A phenylalanine on a helix, flanked by aliphatic residues and a pair of glutamates, marks the site where a nanobody is modelled against a thioredoxin domain-containing protein from Planctomycetaceae. Nothing here was tested experimentally: the structures and all effects on binding are computed predictions.

The target sequence is: MNTLIPATLVLSLSLAPAQSVEVPALPENVIQLFKMEEDVSRHQLLLFTASWCPACVQMKNKEFPALKRQNWEISESESSHIRIIDVDQHAALTQKFNVQSLPTLILMVDGKEVSRSGSLNAYSIAEMFYNGK

The starting nanobody is: EVQLVESGGRLVRTGGSLRLSCAASGYTFGGTLTGWFRQAPGKEREVVAAITFLRDRTWYADSVKGRFTISRDNAKNTVYLQMNSLKPEDTAVYYCARVDFDFRGRELLSYTIYWGQGTQVTVSS

The predicted pose of the binder on its target:
């Protein structure tokens, strides 16, 4: 039986438990790798957009750089913080979600829509993502 | 309960290659990391390679970049470490580990590491 006792490092307490002396400190970039994985494990924002949509272009140019600096992934990937869905290339998804205006952000949690919005600034996008149920 | 069993550690010559395997059983965690750590005599245990569960994103310590490759076979619930161009300083006990993070919103509160038993790798000059 190769069962081992788990070791825990508590970062937010002033008194470290005995387990913290046996837990190696992880490099920050390993923690950030996991933070991204944790973020996208249950949550995703769907962004319905089009190249001919001025508000979509404005939101992308003004707001996404701040999110990218916070290590957000914004791509067409099904495992990103924001998944870009071009409505001219994804008519079936656009109809499935009944998207009737652009841009439309939809928060998915555990595969279910929990909220949606039009254009938002970077702060409100992050608040939507992390405060979703 | 999570169980991690390493295999494949042995004596190899400098410049040689070796593949370690880590078979996992028990509870499977989404959004977690599987990694390889090593501990040389008199040194602290250090992470050398890591891979994420959902997106297979990888990380390597600078000392092993370009020589070591971590990979995963989900059908076998197994993680591998391919080690090439081995050096005497790679001599260590290698541990497979899973790391569970406890986040509250954006803040990391703690993490827990579940260790395998370790497998000895010895690189002779």
């Amino acid at each position: 039986m190769n069962t081992l006792i788990p070791a825990t490092l508590v970062l937010s307490l002033s008194l470290a438990p005995a387990q913290s002396v046996e837990v190696p400190a992880l490099p920050e970039n390993v923690i950030q790798l996991f933070k991204m994985e944790e973020d996208v494990s249950r949550h995703q924002l769907l962004l319905f957009t089009a190249s001919w949509c001025p508000a979509c272009v404005q939101m992308k140019n003004k707001e996404f750089p701040a999110l990218k600096r916070q290590n957000w992934e914004i791509s067409e990937s099904e495992s990103s913080h924001i998944r870009i869905i071009d409505v001219d290339q994804h008519a079936a998804l656009t109809q499935k979600f009944n998207v009737q205006s652009l841009p439309t952000l939809i928060l998915m949690v555990d595969g279910k829509e929990v909220s949606r919005s039009g254009s938002l600034n970077a702060y409100s996008i992050a608040e939507m993502f992390y405060n979703g149920k | 309960e999570v169980q991690l069993v390493e295999s494949g550690g042995r004596l190899v010559r400098t410049g040689g290659s070796l593949r370690l395997s880590c078979a996992a059983s028990g509870y499977t965690f989404g959004g977690t990391l599987t990694g390889w750590f090593r501990q040389a005599p008199g040194k602290e245990r250090e992470v050398v390679a890591a891979i994420t569960f959902l997106r297979d994103r990888t990380w390597y310590a600078d000392s092993v970049k370009g020589r070591f490759t971590i990979s995963r076979d989900n059908a076998k619930n197994t993680v591998y470490l391919q080690m090439n161009s081995l050096k005497p300083e790679d001599t260590a006990v290698y541990y497979c580990a899973r790391v569970d993070f406890d986040f509250r919103g954006r803040e990391l509160l703690s993490y827990t590491i579940y260790w395998g038993q370790g497998t000895q790798v010895t690189v002779s000059s």

That phenylalanine is target F34, which initially lies against binder L33 in CDR1 and F101 in CDR3. From CDR2, T52 and L54 hydrogen-bond to target E37, while R55 and R57 form salt bridges with target E73. The target loop from V23 to P27 meets binder Y111 and I113 and the framework residues F37, V47 and W115. Both chains have a leucine at position 33. All mutations are in the binder, and each mutant is compared with the parent, meaning the best design up to that point.

G31N+R55S+F101Y is predicted to leave binding about the same, and the starting design remains the parent. N31 gains a hydrogen bond to target E38. S55 trades the salt bridge with target E73 for hydrogen bonds to E37, which also pairs with binder R57. Y101 keeps target F34 but exchanges L26 and I31 for E37. The new polar contacts may offset those lost, although the individual effects cannot be separated.

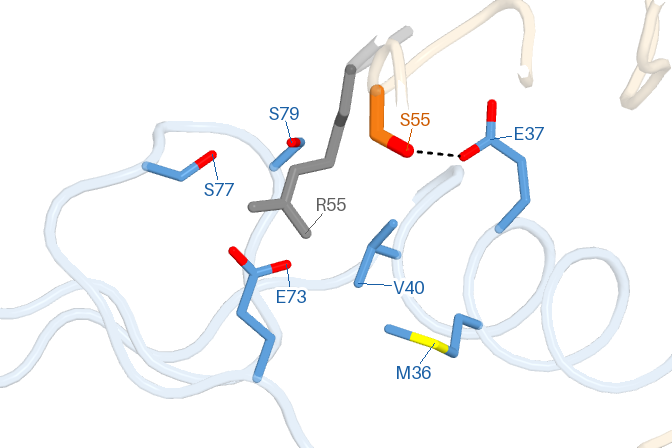
R55S is shown near target E37, E73 and S79, with the old side chain in gray, the new one in orange and target residues in blue. Only one of the repeated predictions is pictured each time, with dashes for its possible hydrogen bonds; the text goes by what most predictions agree on, which may be fewer bonds.

L54Y+F101I+S110D is predicted to impair binding and is set aside. In the parent, L54 rests on target E37 and S41, F101 on L26, I31 and F34, and S110 on V10. The mutant cannot be placed reliably, so its contacts are unknown. Removing an aromatic ring from a hydrophobic patch is a plausible cost, but so are the added bulk at 54 and the charge at 110.

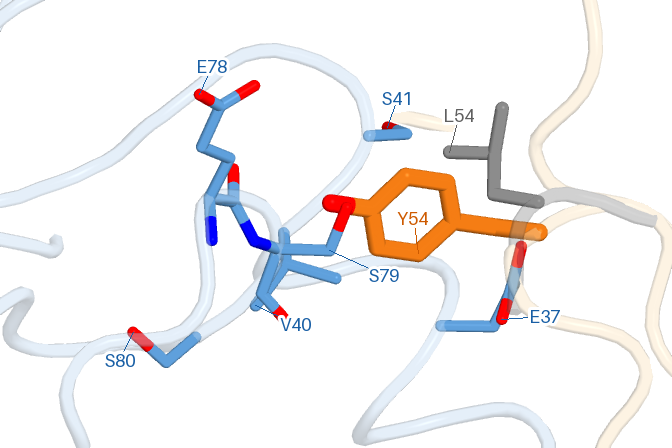
L54Y is shown near target E37, V40 and S41, with the mutant laid onto the parent's pose.

F53S+R106G is predicted to improve binding and becomes the parent. F53 only grazes target E37, whereas S53 hydrogen-bonds to it through both backbone and side chain. G106 gives up the arginine's salt bridge with target E127 and most of its contact with Y130. A small hydroxyl probably suits the carboxylate better than a phenyl ring does, and glycine may let CDR3 turn more easily, but either mutation could account for the gain.

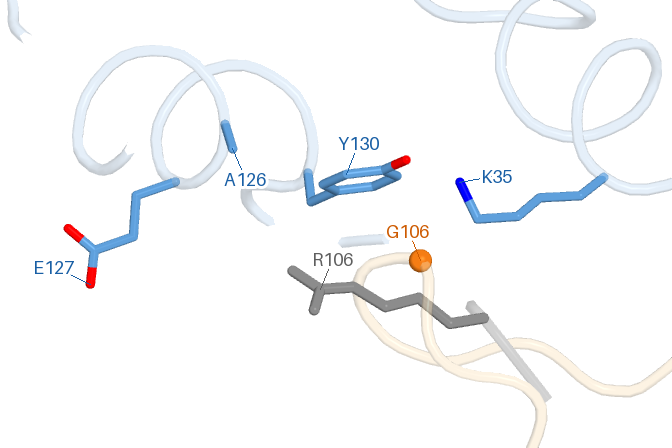
R106G is shown with target K35, E127 and Y130.

With L54N, predicted binding is essentially unchanged, and the parent is kept. Asparagine preserves the leucine's backbone hydrogen bond and packing with target E37 and adds a side-chain hydrogen bond to the same residue. The extra bond may bring little because E37 already has several partners, and because the amide must shed water to form it.

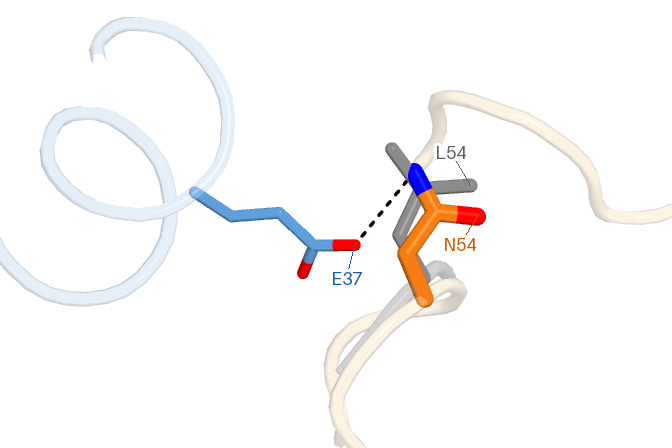
L54N is shown beside target E37, with the parent laid onto the mutant's pose.

G105N+Y111V is predicted to impair binding and is not carried forward. In the parent, G105 makes a main-chain hydrogen bond with target K133, while Y111 lies on target V23 and L26 and hydrogen-bonds to the backbone of P24 and L26. N105 merely brushes target Y130, V111 scarcely reaches L26, and the nanobody shifts. Both mutations remove hydrogen bonds to the target backbone, so either may loosen the hold of CDR3.

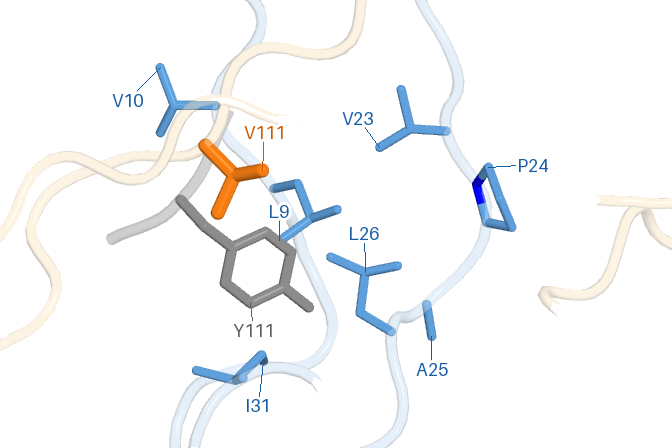
Y111V is shown against target V23, P24, A25 and L26.

The single mutation R104L is predicted to impair binding, so arginine stays. R104 has only marginal contact with target K133, and leucine makes no lasting contact with the target. These contacts do not explain the loss.

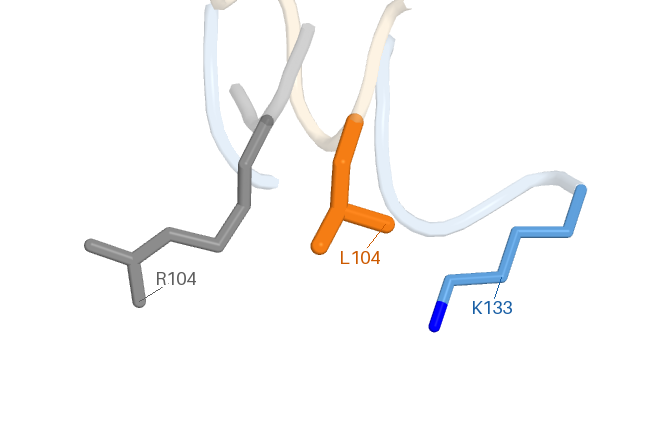
R104L is shown with target K133.

For L54K+F103Y+R104S, the prediction is impaired binding, and the parent stands. K54 keeps the backbone hydrogen bond to target E37 but loses the leucine's packing. Y103 retains target K35 and E38 while losing F34, and S104 has no stable partner. Reduced coverage of F34 may matter, though the result for R104L suggests that removing the arginine could also contribute.

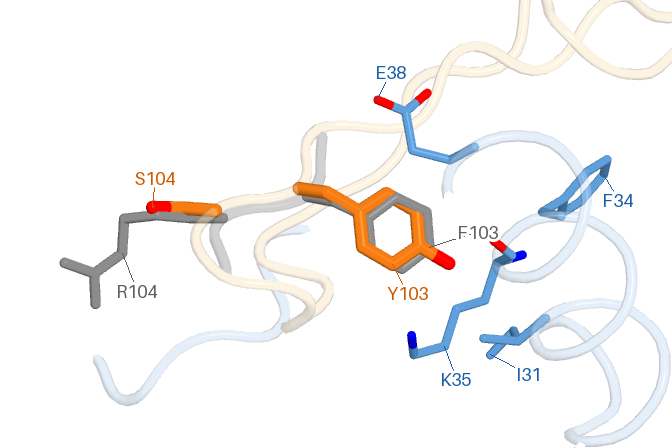
F103Y and R104S are shown with target I31, F34, K35 and E38, with the parent laid onto the mutant's pose.

L33D+T52I+L108W is predicted to impair binding severely and is discarded. In the parent, binder L33 touches target F34, T52 lies on target L33 and hydrogen-bonds to E37, and L108 meets target I31. No dependable pose emerges for the mutant. Each change has a possible cost: aspartate brings charge beside an aromatic ring, isoleucine lacks the threonine hydroxyl, and tryptophan may crowd I31.

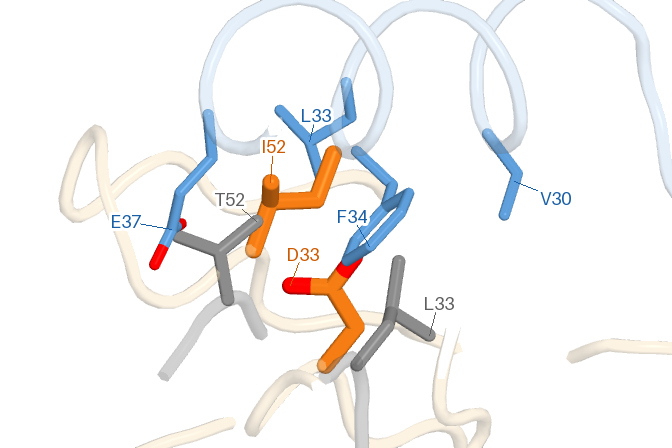
T52I and L33D are shown near target V30, L33, F34 and E37, with the mutant laid onto the parent's pose.

F101H on its own is predicted to impair binding greatly, and phenylalanine is retained. F101 spans target L26, I31 and F34, linking the loop to the helix, whereas the histidine mutant has no well-defined placement. Imidazole is smaller and more polar than a phenyl ring and probably suits this hydrophobic patch poorly. A preference for a six-membered aromatic ring would also fit the earlier mutants containing tyrosine and isoleucine here, although both carry other changes.

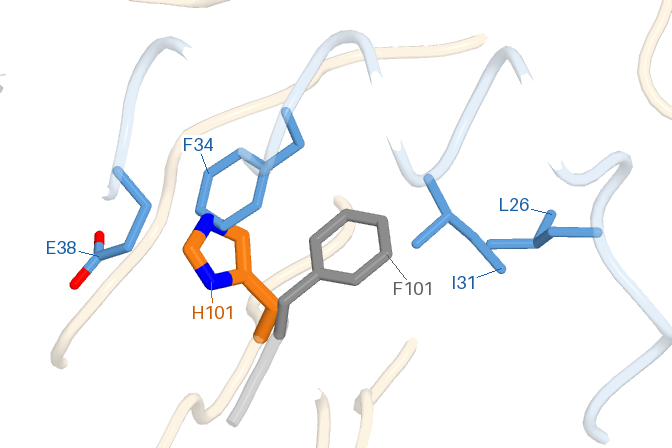
F101H is shown among target L26, I31 and F34, with the mutant laid onto the parent's pose.

Binder L33A is predicted to improve binding, and it joins F53S and R106G in the parent. Alanine still touches target F34, as the leucine does, and binder A50 and T52 now reach that ring too. The likely reading is that leucine holds F34 at a distance, while a methyl group lets it settle against CDR2 in surroundings that remain nonpolar. Shortening a side chain can thus increase the packing around it.

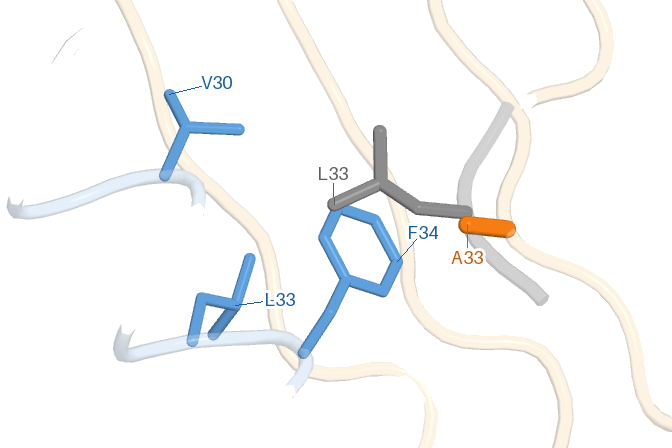
Binder L33A is shown with target V30, L33 and F34.

A33S+F103Y is predicted to impair binding sharply and is dropped. S33 remains against target F34, but Y103 keeps only K35 and E38, losing the phenylalanine's contacts with target I31 and F34. Binder F101 also leaves target L26, and G105 loses its bond to target K133. Each mutation adds a hydroxyl near a hydrophobic cluster, where it may be costly to bury. Neither is tested alone, but Y103 lacks the F34 contact in both mutants that carry it.

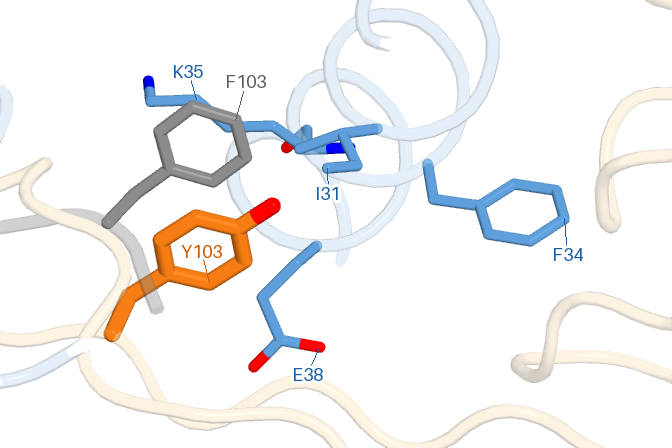
F103Y is shown beside target I31, F34, K35 and E38.

With G31P+D56G+V99I, binding is predicted to be strongly impaired, and the parent is unchanged. G31 and D56 have no persistent target contact, and V99 only skims target L26. The mutant yields no trustworthy pose, so contacts offer no explanation. Replacing a flexible glycine with proline could distort CDR1, but this mutant does not isolate that effect.

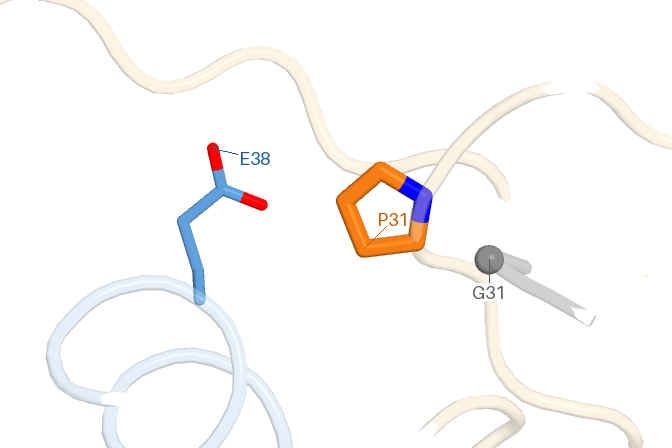
G31P is shown near target E38, with the mutant laid onto the parent's pose.

Y111I is predicted to impair binding, so tyrosine is kept. Isoleucine still lies against target L26 but loses V23 and the hydrogen bonds to the backbone of P24 and L26. The nanobody moves, and its V47 comes against target L26. Together with the earlier valine mutant, this suggests that hydrophobicity alone is insufficient here and that the loop favors the reach and hydroxyl of tyrosine.

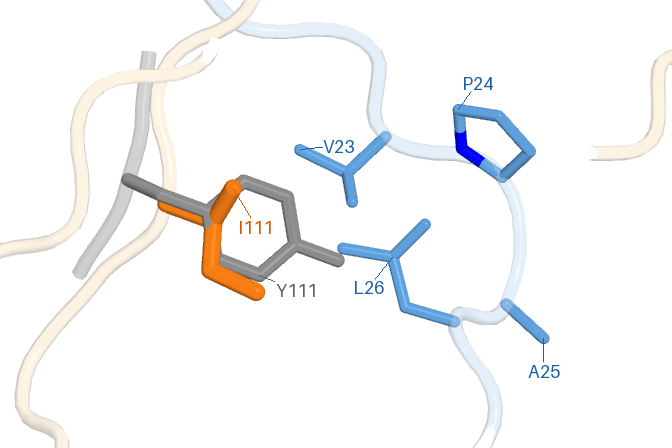
Y111I is shown against target V23, P24, A25 and L26.

A33L+T34M+G105V is predicted to impair binding heavily and is not adopted. The restored leucine touches target F34, M34 loses the threonine's faint contact with that ring, and V105 lies on target Y130 in place of bonding to K133. In the shifted pose, binder A50 leaves target F34, S53 loses a hydrogen bond to target E37, and F103 leaves target E38. Reversing L33A probably explains part of the loss, and a branched residue at 105 may disturb the CDR3 turn.

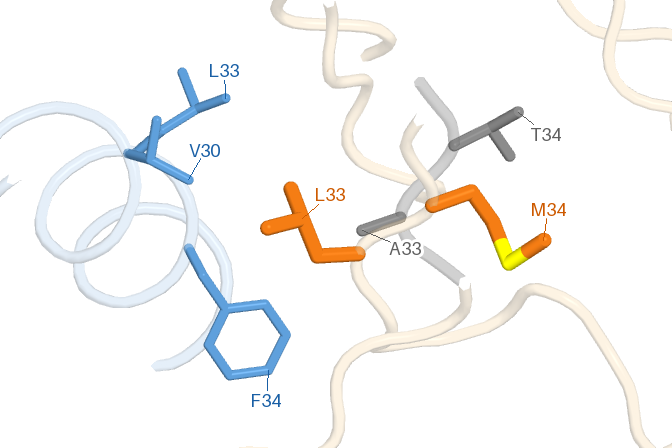
Binder A33L and T34M are shown with target V30, L33 and F34.

For A33L+G106L, the model predicts greatly impaired binding, and the parent is retained. Binder L33 contacts target V30 as well as F34, but A50 and T52 lose their packing on that ring. L106 settles on target Y130, which glycine hardly reaches, and binder F103 loses target E38. Leucine at 33 again appears to keep F34 away from CDR2. The loss exceeds the earlier gain from L33A, suggesting that bulk at 106 adds a cost of its own.

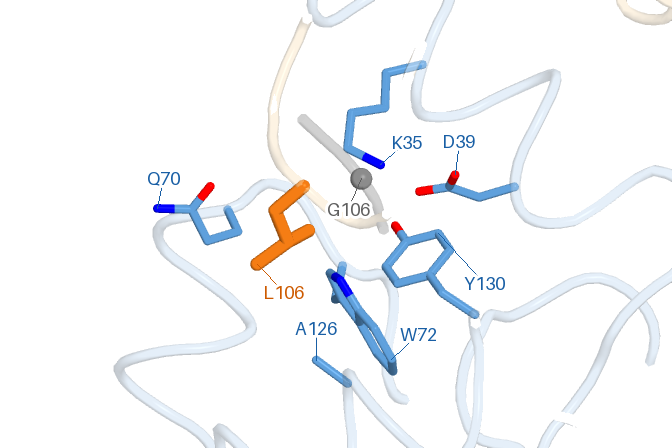
G106L is shown near target K35, D39 and Y130.

D56G has no appreciable effect on predicted binding and is not taken up. Neither residue contacts the target steadily, but the neighbouring contacts change: binder S53 loses its hydrogen bonds to target E37, while R55 gains packing and a backbone bond there. E37 therefore seems to accept alternative partners within CDR2. D56G alone is also unlikely to explain the loss seen with G31P+D56G+V99I.

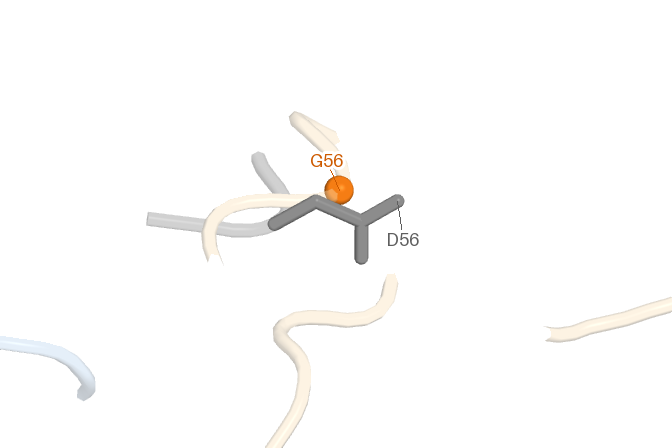
D56G is shown with no target residue close enough to be drawn.

R57S+V99I+E107R is predicted to improve binding and becomes the parent. S57 lies against target L33 just as the arginine does, I99 remains at the fringe of target L26, and position 107 has no stable target contact before or after. The contacts do not account for the gain, which might reflect loop packing or redistributed charge. The presence of V99I here does point toward G31P as the main liability in G31P+D56G+V99I.

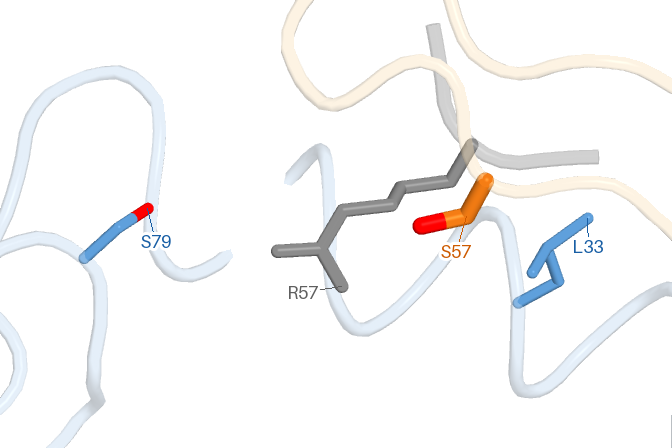
R57S is shown with target L33 and S79.

The best design overall carries L33A+F53S+R57S+V99I+R106G+E107R. These mutations together are predicted to improve binding greatly over the starting nanobody, with moderate confidence in the modelled interface.

Its sequence is: EVQLVESGGRLVRTGGSLRLSCAASGYTFGGTATGWFRQAPGKEREVVAAITSLRDSTWYADSVKGRFTISRDNAKNTVYLQMNSLKPEDTAVYYCARIDFDFRGGRLLSYTIYWGQGTQVTVSS

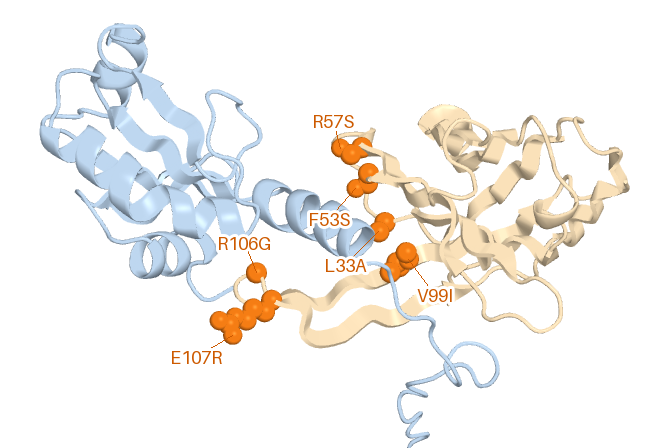
The final complex is shown with the target in pale blue, the binder in pale orange and the side chains that differ from the start as orange spheres.

The predictions favor a close, nonpolar enclosure for target F34. Alanine at binder position 33 leaves room for A50 and T52 to reach the ring, while F101 and F103 cover it from CDR3 and extend to target L26 and I31, respectively. On the adjoining target loop, tyrosine is favored at binder position 111, where it combines packing with hydrogen bonds to the backbone, alongside I113 and the framework residues F37, V47 and W115. Target E37 is met by binder T52 and the CDR2 backbone, and a further hydrogen bond there brings no evident gain. The favored CDR3 also keeps arginine at 104, for reasons the contacts leave unclear, and glycines at 105 and 106, the first of which bonds to the main chain of target K133.

Single mutations argue against leucine at binder positions 33 and 104, histidine at 101 and isoleucine at 111. With less certainty, because they appear only in combinations, the predictions also disfavor polar residues at 33, tyrosine at 103, proline at 31 and larger side chains at 105 or 106.